Q: The target is a bacterial DUF1818 domain-containing protein: MERLIKSGVGWRIGWNPHAAEYKGLIGTDDWAIELTEAELNEFCRLLAQLADTMKQLTAELMDEEKIACEAESDLLWMEVEGYPHEYSLRFILNTGRCAEGKWNASAIPGLLQAARMLKVF

The starting binder is this nanobody: DVQLVESGGGLVQPGGSLRLSCAASESKIKPYNIAWYRQGPGEQRELVAVILINGLIAYADSVKGRFTISRDNAKNMVYLLMSNLRPEDTAVYYCNRKKNDPWGQGTQVTVSS

Predicted starting complex, target first:
């Protein structure tokens, strides 16, 4: 598999299968963080889970109101906050590197679509 | 049908705590999404917190960091632990599966100094 970088305004996500340890990349226009394969997989999984949850909230549970939703695994903590159709994302690595980052709401649709298409298992 | 009954309300001082309970009736049906809502005097009913079937939890910004929702599946119970209560938290609190399902009686929470 070849190296893959997808990007849009305010977001980047990448996969390099030839890297020794840090095969994943996430970030914005201004910063990026290298991730292990496991960390990238969990980032993509939790992001999709959070996005699906925000859709469910609008459908059945609430009117247009501000809300925050968290998801966590052994590797990452992630939170979306804002309106169900317009929300920002924060993440924190729970591993020894102790990195964190934030994406503005405008970046989320593109980032989510790219993360779902990445299919890194 | 699942019937939900709210309890645990009362009068507390600002800064105090209460734990509300949402009890499912006799059936041991699979877990539902369960949400707490509140309606203050003269106000629209608003979402406070929700615990989803998949275990994810969401909170309204106004209560984030002060309220904790939890679920005990063995007892078919959902709890709302309210900490650091403020006068603006005064409301009738309801639990429900969906915003358009029938509403119960609710439980009154009054925060007064």
């Amino acid at each position: 598999m070849e190296r893959l970088i997808k990007s849009g305004v305010g977001w980047r996500i990448g996969w390099n299968p030839h890297a020794a340890e840090y095969k994943g990349l996430i970030g914005t226009d201004d910063w990026a963080i290298e991730l292990t394969e496991a960390e990238l997989n969990e980032f993509c999984r939790l992001l999709a889970q959070l996005a699906d949850t925000m859709k469910q909230l609008t459908a059945e549970l609430m009117d247009e109101e501000k809300i925050a939703c968290e998801a966590e695994s052994d590797l990452l903590w992630m939170e979306v906050e804002g309106y169900p159709h317009e929300y920002s994302l924060r993440f924190i690595l729970n591993t020894g590197r102790c990195a964190e980052g934030k994406w503005n709401a405008s970046a989320i649709p593109g980032l989510l679509q790219a993360a779902r298409m990445l299919k890194v298992f | 049908d699942v019937q939900l009954v709210e309890s645990g309300g009362g009068l507390v001082q600002p800064g105090g705590s209460l734990r509300l309970s949402c009890a499912a009736s006799e059936s041991k049906i699979k877990p539902y999404n369960i949400a707490w809502y509140r309606q203050g005097p003269g106000e629209q009913r608003e979402l406070v917190a929700v615990i989803l079937i998949n275990g994810l939890i969401a909170y309204a910004d106004s209560v984030k960091g002060r309220f904790t929702i939890s679920r005990d599946n063995a007892k078919n119970m959902v709890y709302l632990l309210m900490s650091n209560l403020r006068p603006e938290d005064t409301a009738v609190y309801y639990c429900n599966r969906k915003k358009n399902d029938p509403w119960g009686q609710g439980t009154q929470v009054t925060v007064s100094s």

A: All structures and binding effects discussed here are computed, not measured.

Q: Numbering each chain sequentially, what does glycine in place of the binder's Lys99 do?

A: This CDR3 lysine lies against target Glu60, Leu61 and Met62, with a backbone hydrogen bond to Glu60 and a salt bridge to Asp63. Predicted binding is greatly reduced. No reliable pose emerges, perhaps because nothing compensates for the missing side chain.

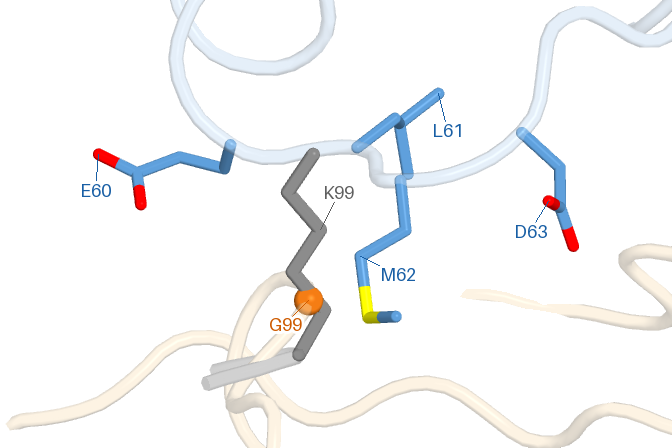
Glycine (orange) in place of Lys99 (gray), with target Glu60, Leu61, Met62 and Asp63 (blue). These views use one predicted model apiece and draw its polar contacts as dashes; the text goes by what most predictions agree on, which may be fewer bonds.

Q: And phenylalanine in place of Leu52?

A: Leu52, in CDR2, touches Thr53 on the target's helix. Predicted binding is improved, making this design the baseline. The ring also reaches target Leu57 and Leu61, probably burying more hydrophobic surface.

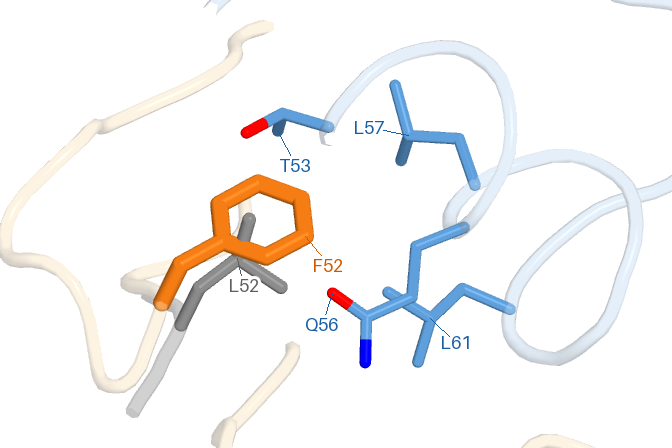
Phenylalanine in place of Leu52, with target Thr53, Gln56, Leu57 and Leu61.

Q: What about serine in place of Asn33?

A: This CDR1 asparagine grazes target Gln56 and Glu60. The design is a poorer predicted binder. Serine brushes only Gln56, and binder Ile57 loses its backbone hydrogen bond to target Glu70, so the cost may be indirect.

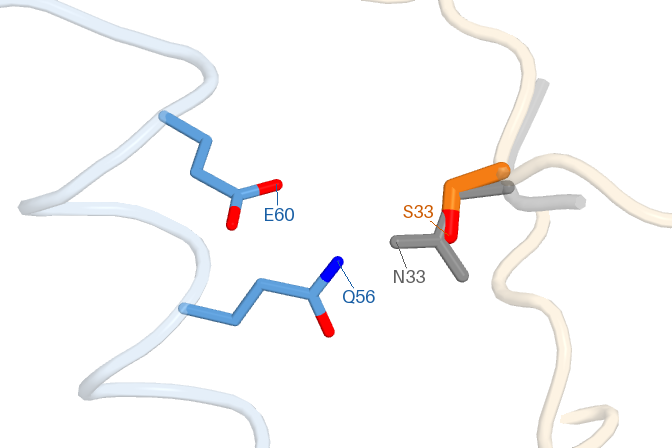
Serine in place of Asn33, with target Gln56 and Glu60.

Q: Proline in place of Lys28?

A: Lys28, in CDR1, has no lasting contact with the target. Predicted binding is essentially unchanged, presumably because proline makes none either.

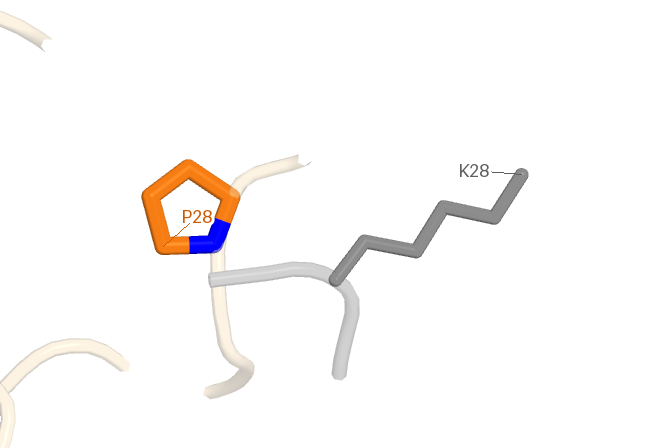
Proline in place of Lys28, with no target residue near enough to show.

Q: How does phenylalanine in place of Ala58 fare?

A: This CDR2 alanine nestles against Ile67 and Cys69 on a target strand. Predicted binding is sharply reduced, with no dependable pose. A space that suits a methyl group probably cannot hold a ring.

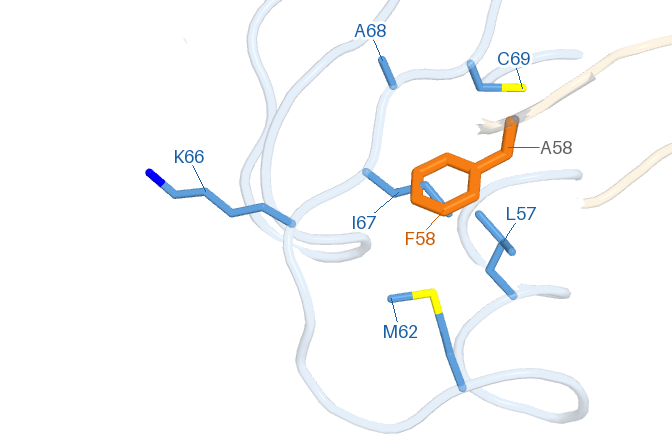
Phenylalanine in place of Ala58, overlaid on the baseline pose, with target residues including Ile67 and Cys69.

Q: Suppose we have isoleucine in place of Leu56 and leucine in place of Ile57?

A: In CDR2, Leu56 contacts target Gln49, Leu50, Thr53, Cys69 and Ala71, while Ile57 pairs its backbone with target Glu70. This is a better predicted binder and becomes the baseline. Those contacts persist except for Cys69, so they do not explain the gain, and neither substitution can be credited alone.

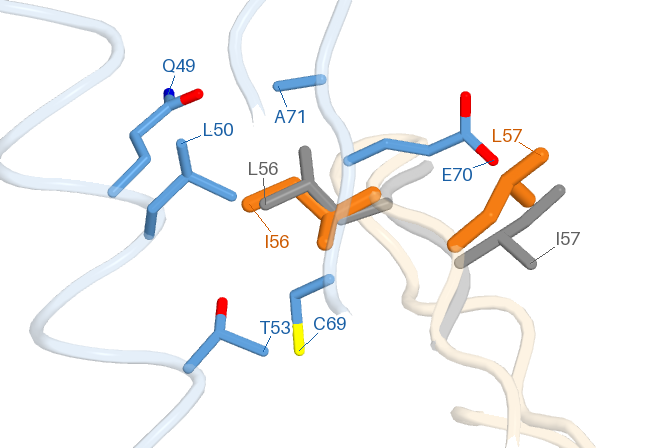
Isoleucine in place of Leu56 and leucine in place of Ile57, with target Gln49, Leu50, Thr53, Glu70 and Ala71.

Q: What about leucine in place of Phe52 with asparagine in place of Ile56?

A: Phe52 covers target Thr53, Gln56, Leu57 and Leu61, and Ile56 meets target Gln49, Leu50, Thr53 and Ala71. The design is a far poorer predicted binder, without a trustworthy pose. Shrinking one hydrophobic side chain and making another polar may remove too much packing.

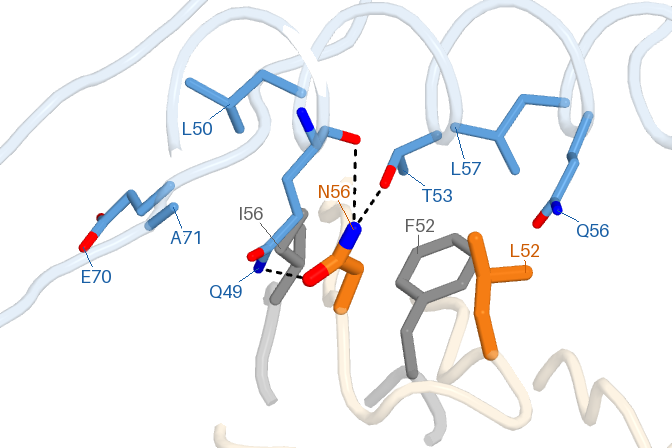
Leucine in place of Phe52 and asparagine in place of Ile56, with target Leu50, Thr53, Leu57 and Ala71.

Q: And leucine in place of both Ala35 and Phe52?

A: Ala35, in CDR1, just brushes target Leu61, which Phe52 also covers. Predicted binding is reduced. Leu35 rests on target Glu60, while Leu52 keeps only target Thr53. The added contact may not repay the lost coverage of the helix.

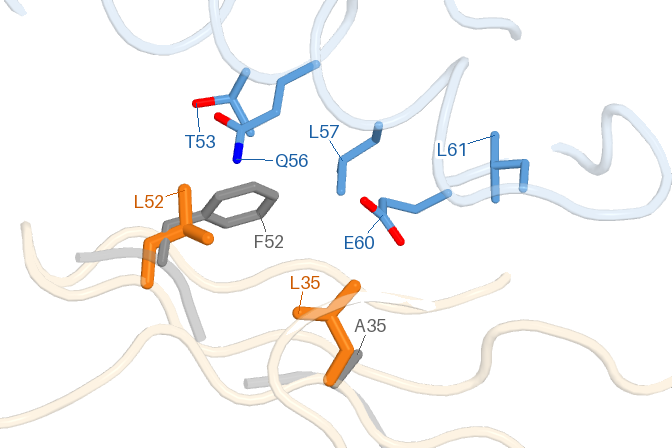
Leucine in place of Ala35 and Phe52, with target Thr53, Leu57, Glu60 and Leu61.

Q: What comes of tryptophan in place of Phe52 with isoleucine in place of Lys98?

A: Phe52 lies along the helix, and Lys98, in CDR3, skims target Glu60 and Leu61. Predicted binding is about unchanged, so the baseline stays. Trp52 keeps target Thr53 and Leu57 and hydrogen-bonds to Gln56 but loses Leu61, while Ile98 leans on Glu60. Gains and losses may cancel.

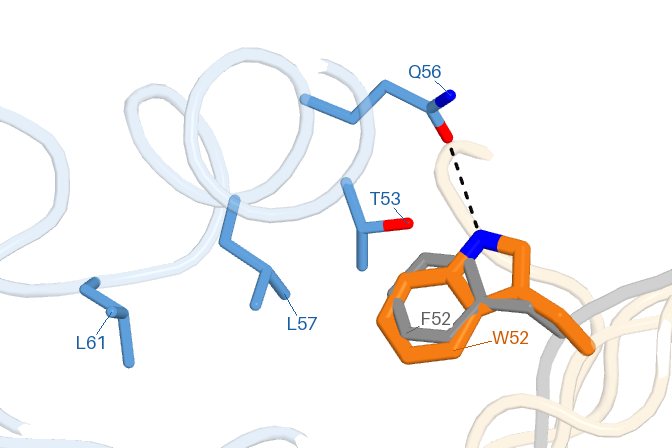
Tryptophan in place of Phe52, with target Thr53, Gln56, Leu57 and Leu61.

Q: Arginine in place of Ala35, plus leucine in place of Phe52?

A: Both original residues reach target Leu61, the alanine only faintly. Predicted binding is greatly reduced, and the pose is uncertain. A long, charged arginine may be hard to accommodate there, on top of losing the ring.

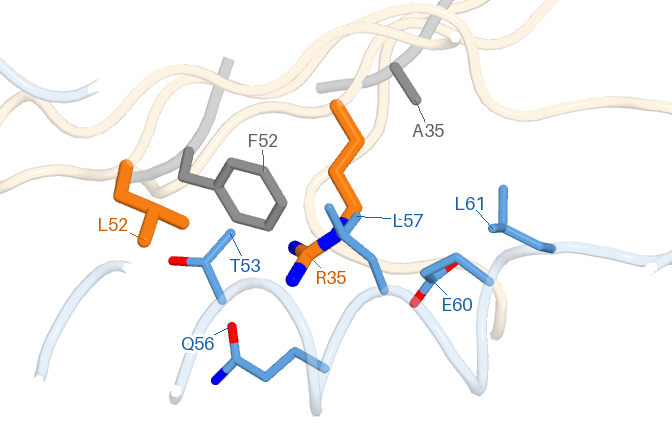
Arginine in place of Ala35 and leucine in place of Phe52, with target Thr53, Leu57, Glu60 and Leu61.

Q: How about tryptophan in place of Phe52 and phenylalanine in place of the binder's Leu57?

A: Phe52 sits on the helix, and binder Leu57 shares a backbone hydrogen bond with target Glu70. The result is a much poorer predicted binder. Trp52 still covers the helix and Phe57 keeps that bond, though binder Ile56 loses target Thr53. These modest shifts hardly account for so large a drop.

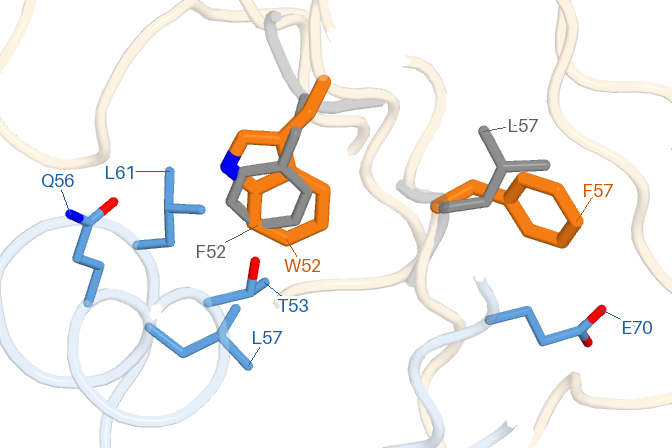
Tryptophan in place of Phe52 and phenylalanine in place of binder Leu57, with target Thr53, Leu57, Leu61 and Glu70.

Q: Serine in place of Tyr59?

A: This CDR2 tyrosine hydrogen-bonds to target Ala68, backbone to backbone. Predicted binding is roughly unchanged, and the substitution is not kept. Serine makes the same bond, suggesting that the ring contributes little.

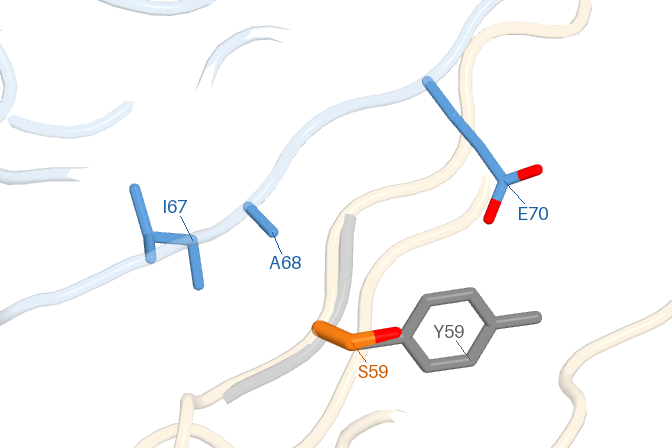
Serine in place of Tyr59, with target Ile67, Ala68 and Glu70.

Q: What about tyrosine in place of Asn33 and aspartate in place of Ala35?

A: The originals lightly touch target Gln56 and Leu61, respectively. Predicted binding is severely reduced. Tyr33 hydrogen-bonds to target Glu60, but Asp35 puts a negative charge beside that same glutamate. Repulsion is plausible, although the two effects cannot be separated.

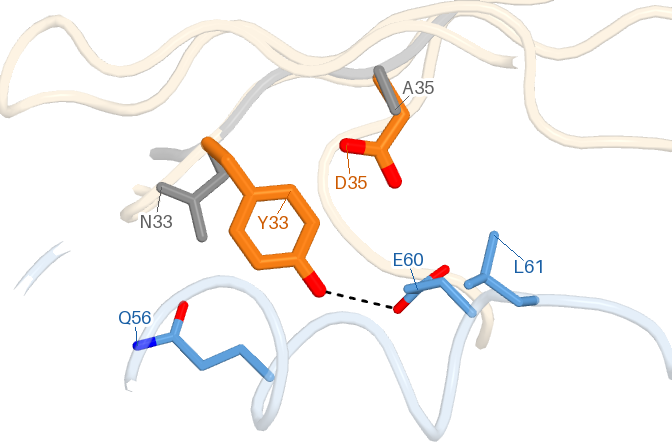
Tyrosine in place of Asn33 and aspartate in place of Ala35, with target Gln56, Glu60 and Leu61.

Q: And leucine in place of Lys98 with glycine in place of Lys99?

A: Lys98 grazes target Glu60 and Leu61, and Lys99 spans target Glu60 to Met62 and forms the salt bridge to Asp63. Predicted binding is improved, and both substitutions join the baseline. Leu98 presses against target Leu57 and Glu60, while Gly99 hydrogen-bonds to Glu60 through its backbone. In the framework, Tyr37 switches to target Glu60 and Leu47 to target Leu61. Since glycine alone is harmful in the starting design, leucine's packing may compensate, though CDR2 also differs here.

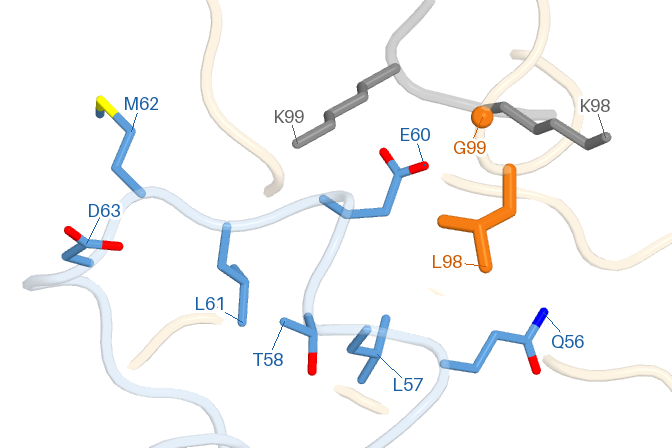
Leucine in place of Lys98 and glycine in place of Lys99, with target Leu57, Glu60, Leu61 and Asp63.

Q: On this baseline, what does leucine in place of Phe52 do?

A: The ring now touches target Thr53 and Leu57. Predicted binding is about unchanged, and Phe52 stays. Leu52 reaches only Thr53, but binder Leu98 also covers target Leu57 and adds Gln56, possibly making the ring less important.

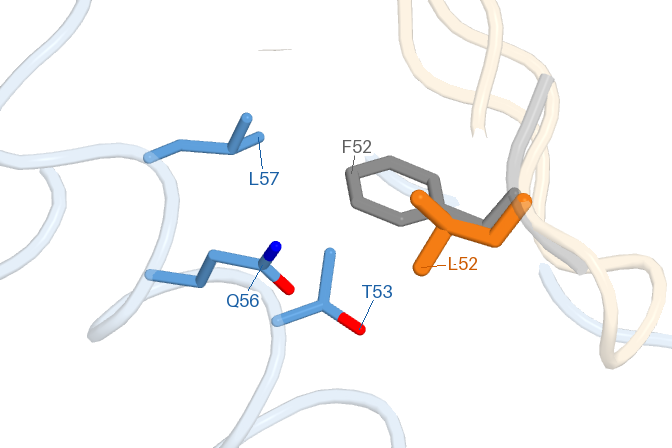
Leucine in place of Phe52, with target Thr53, Gln56 and Leu57.

Q: Arginine in place of Ile56, with methionine in place of Tyr59?

A: Ile56 fits among target Gln49, Leu50, Thr53 and Ala71, and Tyr59 pairs with target Ala68. This design is a far poorer predicted binder. Its pose changes, leaving Arg56 skimming target Glu65 and Met59 target Glu60. Arginine probably suits the original, largely nonpolar site badly, although methionine may contribute.

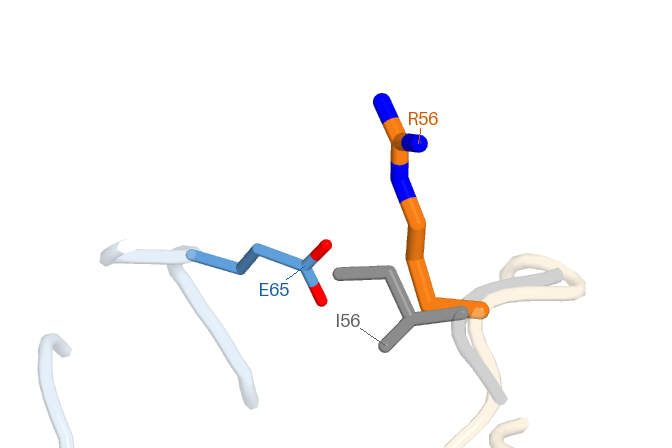
Arginine in place of Ile56 near target Glu65, with the baseline binder overlaid on the new pose.

Q: Which design is best overall?

A: The one carrying Phe52, Ile56, Leu57, Leu98 and Gly99, a far better predicted binder than the start, with a confidently modelled interface: DVQLVESGGGLVQPGGSLRLSCAASESKIKPYNIAWYRQGPGEQRELVAVIFINGILAYADSVKGRFTISRDNAKNMVYLLMSNLRPEDTAVYYCNRLGNDPWGQGTQVTVSS

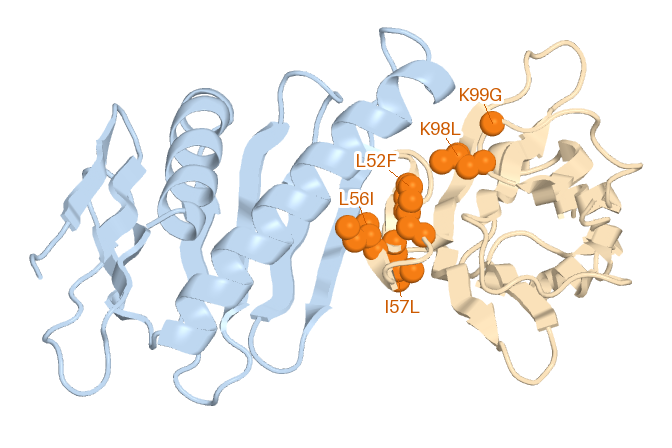
The final complex, with the target pale blue, the binder pale orange and changed side chains as orange spheres.

Q: So what does this target want from a binder?

A: The predictions favor hydrophobic cover on its helix. Binder Ile56 sits by target Leu50 and Thr53, while Phe52 and Leu98 share target Leu57, and the ring seems dispensable once Leu98 and Gly99 are present. Binder Tyr37 and Gly99 supply hydrogen bonds to target Glu60.

Along the target's strand, they favor backbone pairing from binder positions 57 and 59, with an aliphatic side chain at 57, a small one at 58, and tyrosine or serine at 59. Binder Lys64 adds salt bridges to target Glu79 and Glu81.

They disfavor bulk at binder position 58, serine at 33 and glycine at 99 on its own. Charge at 35, polar or charged residues at 56, and Trp52 paired with Phe57 also look worth avoiding, though that evidence comes only from combined substitutions.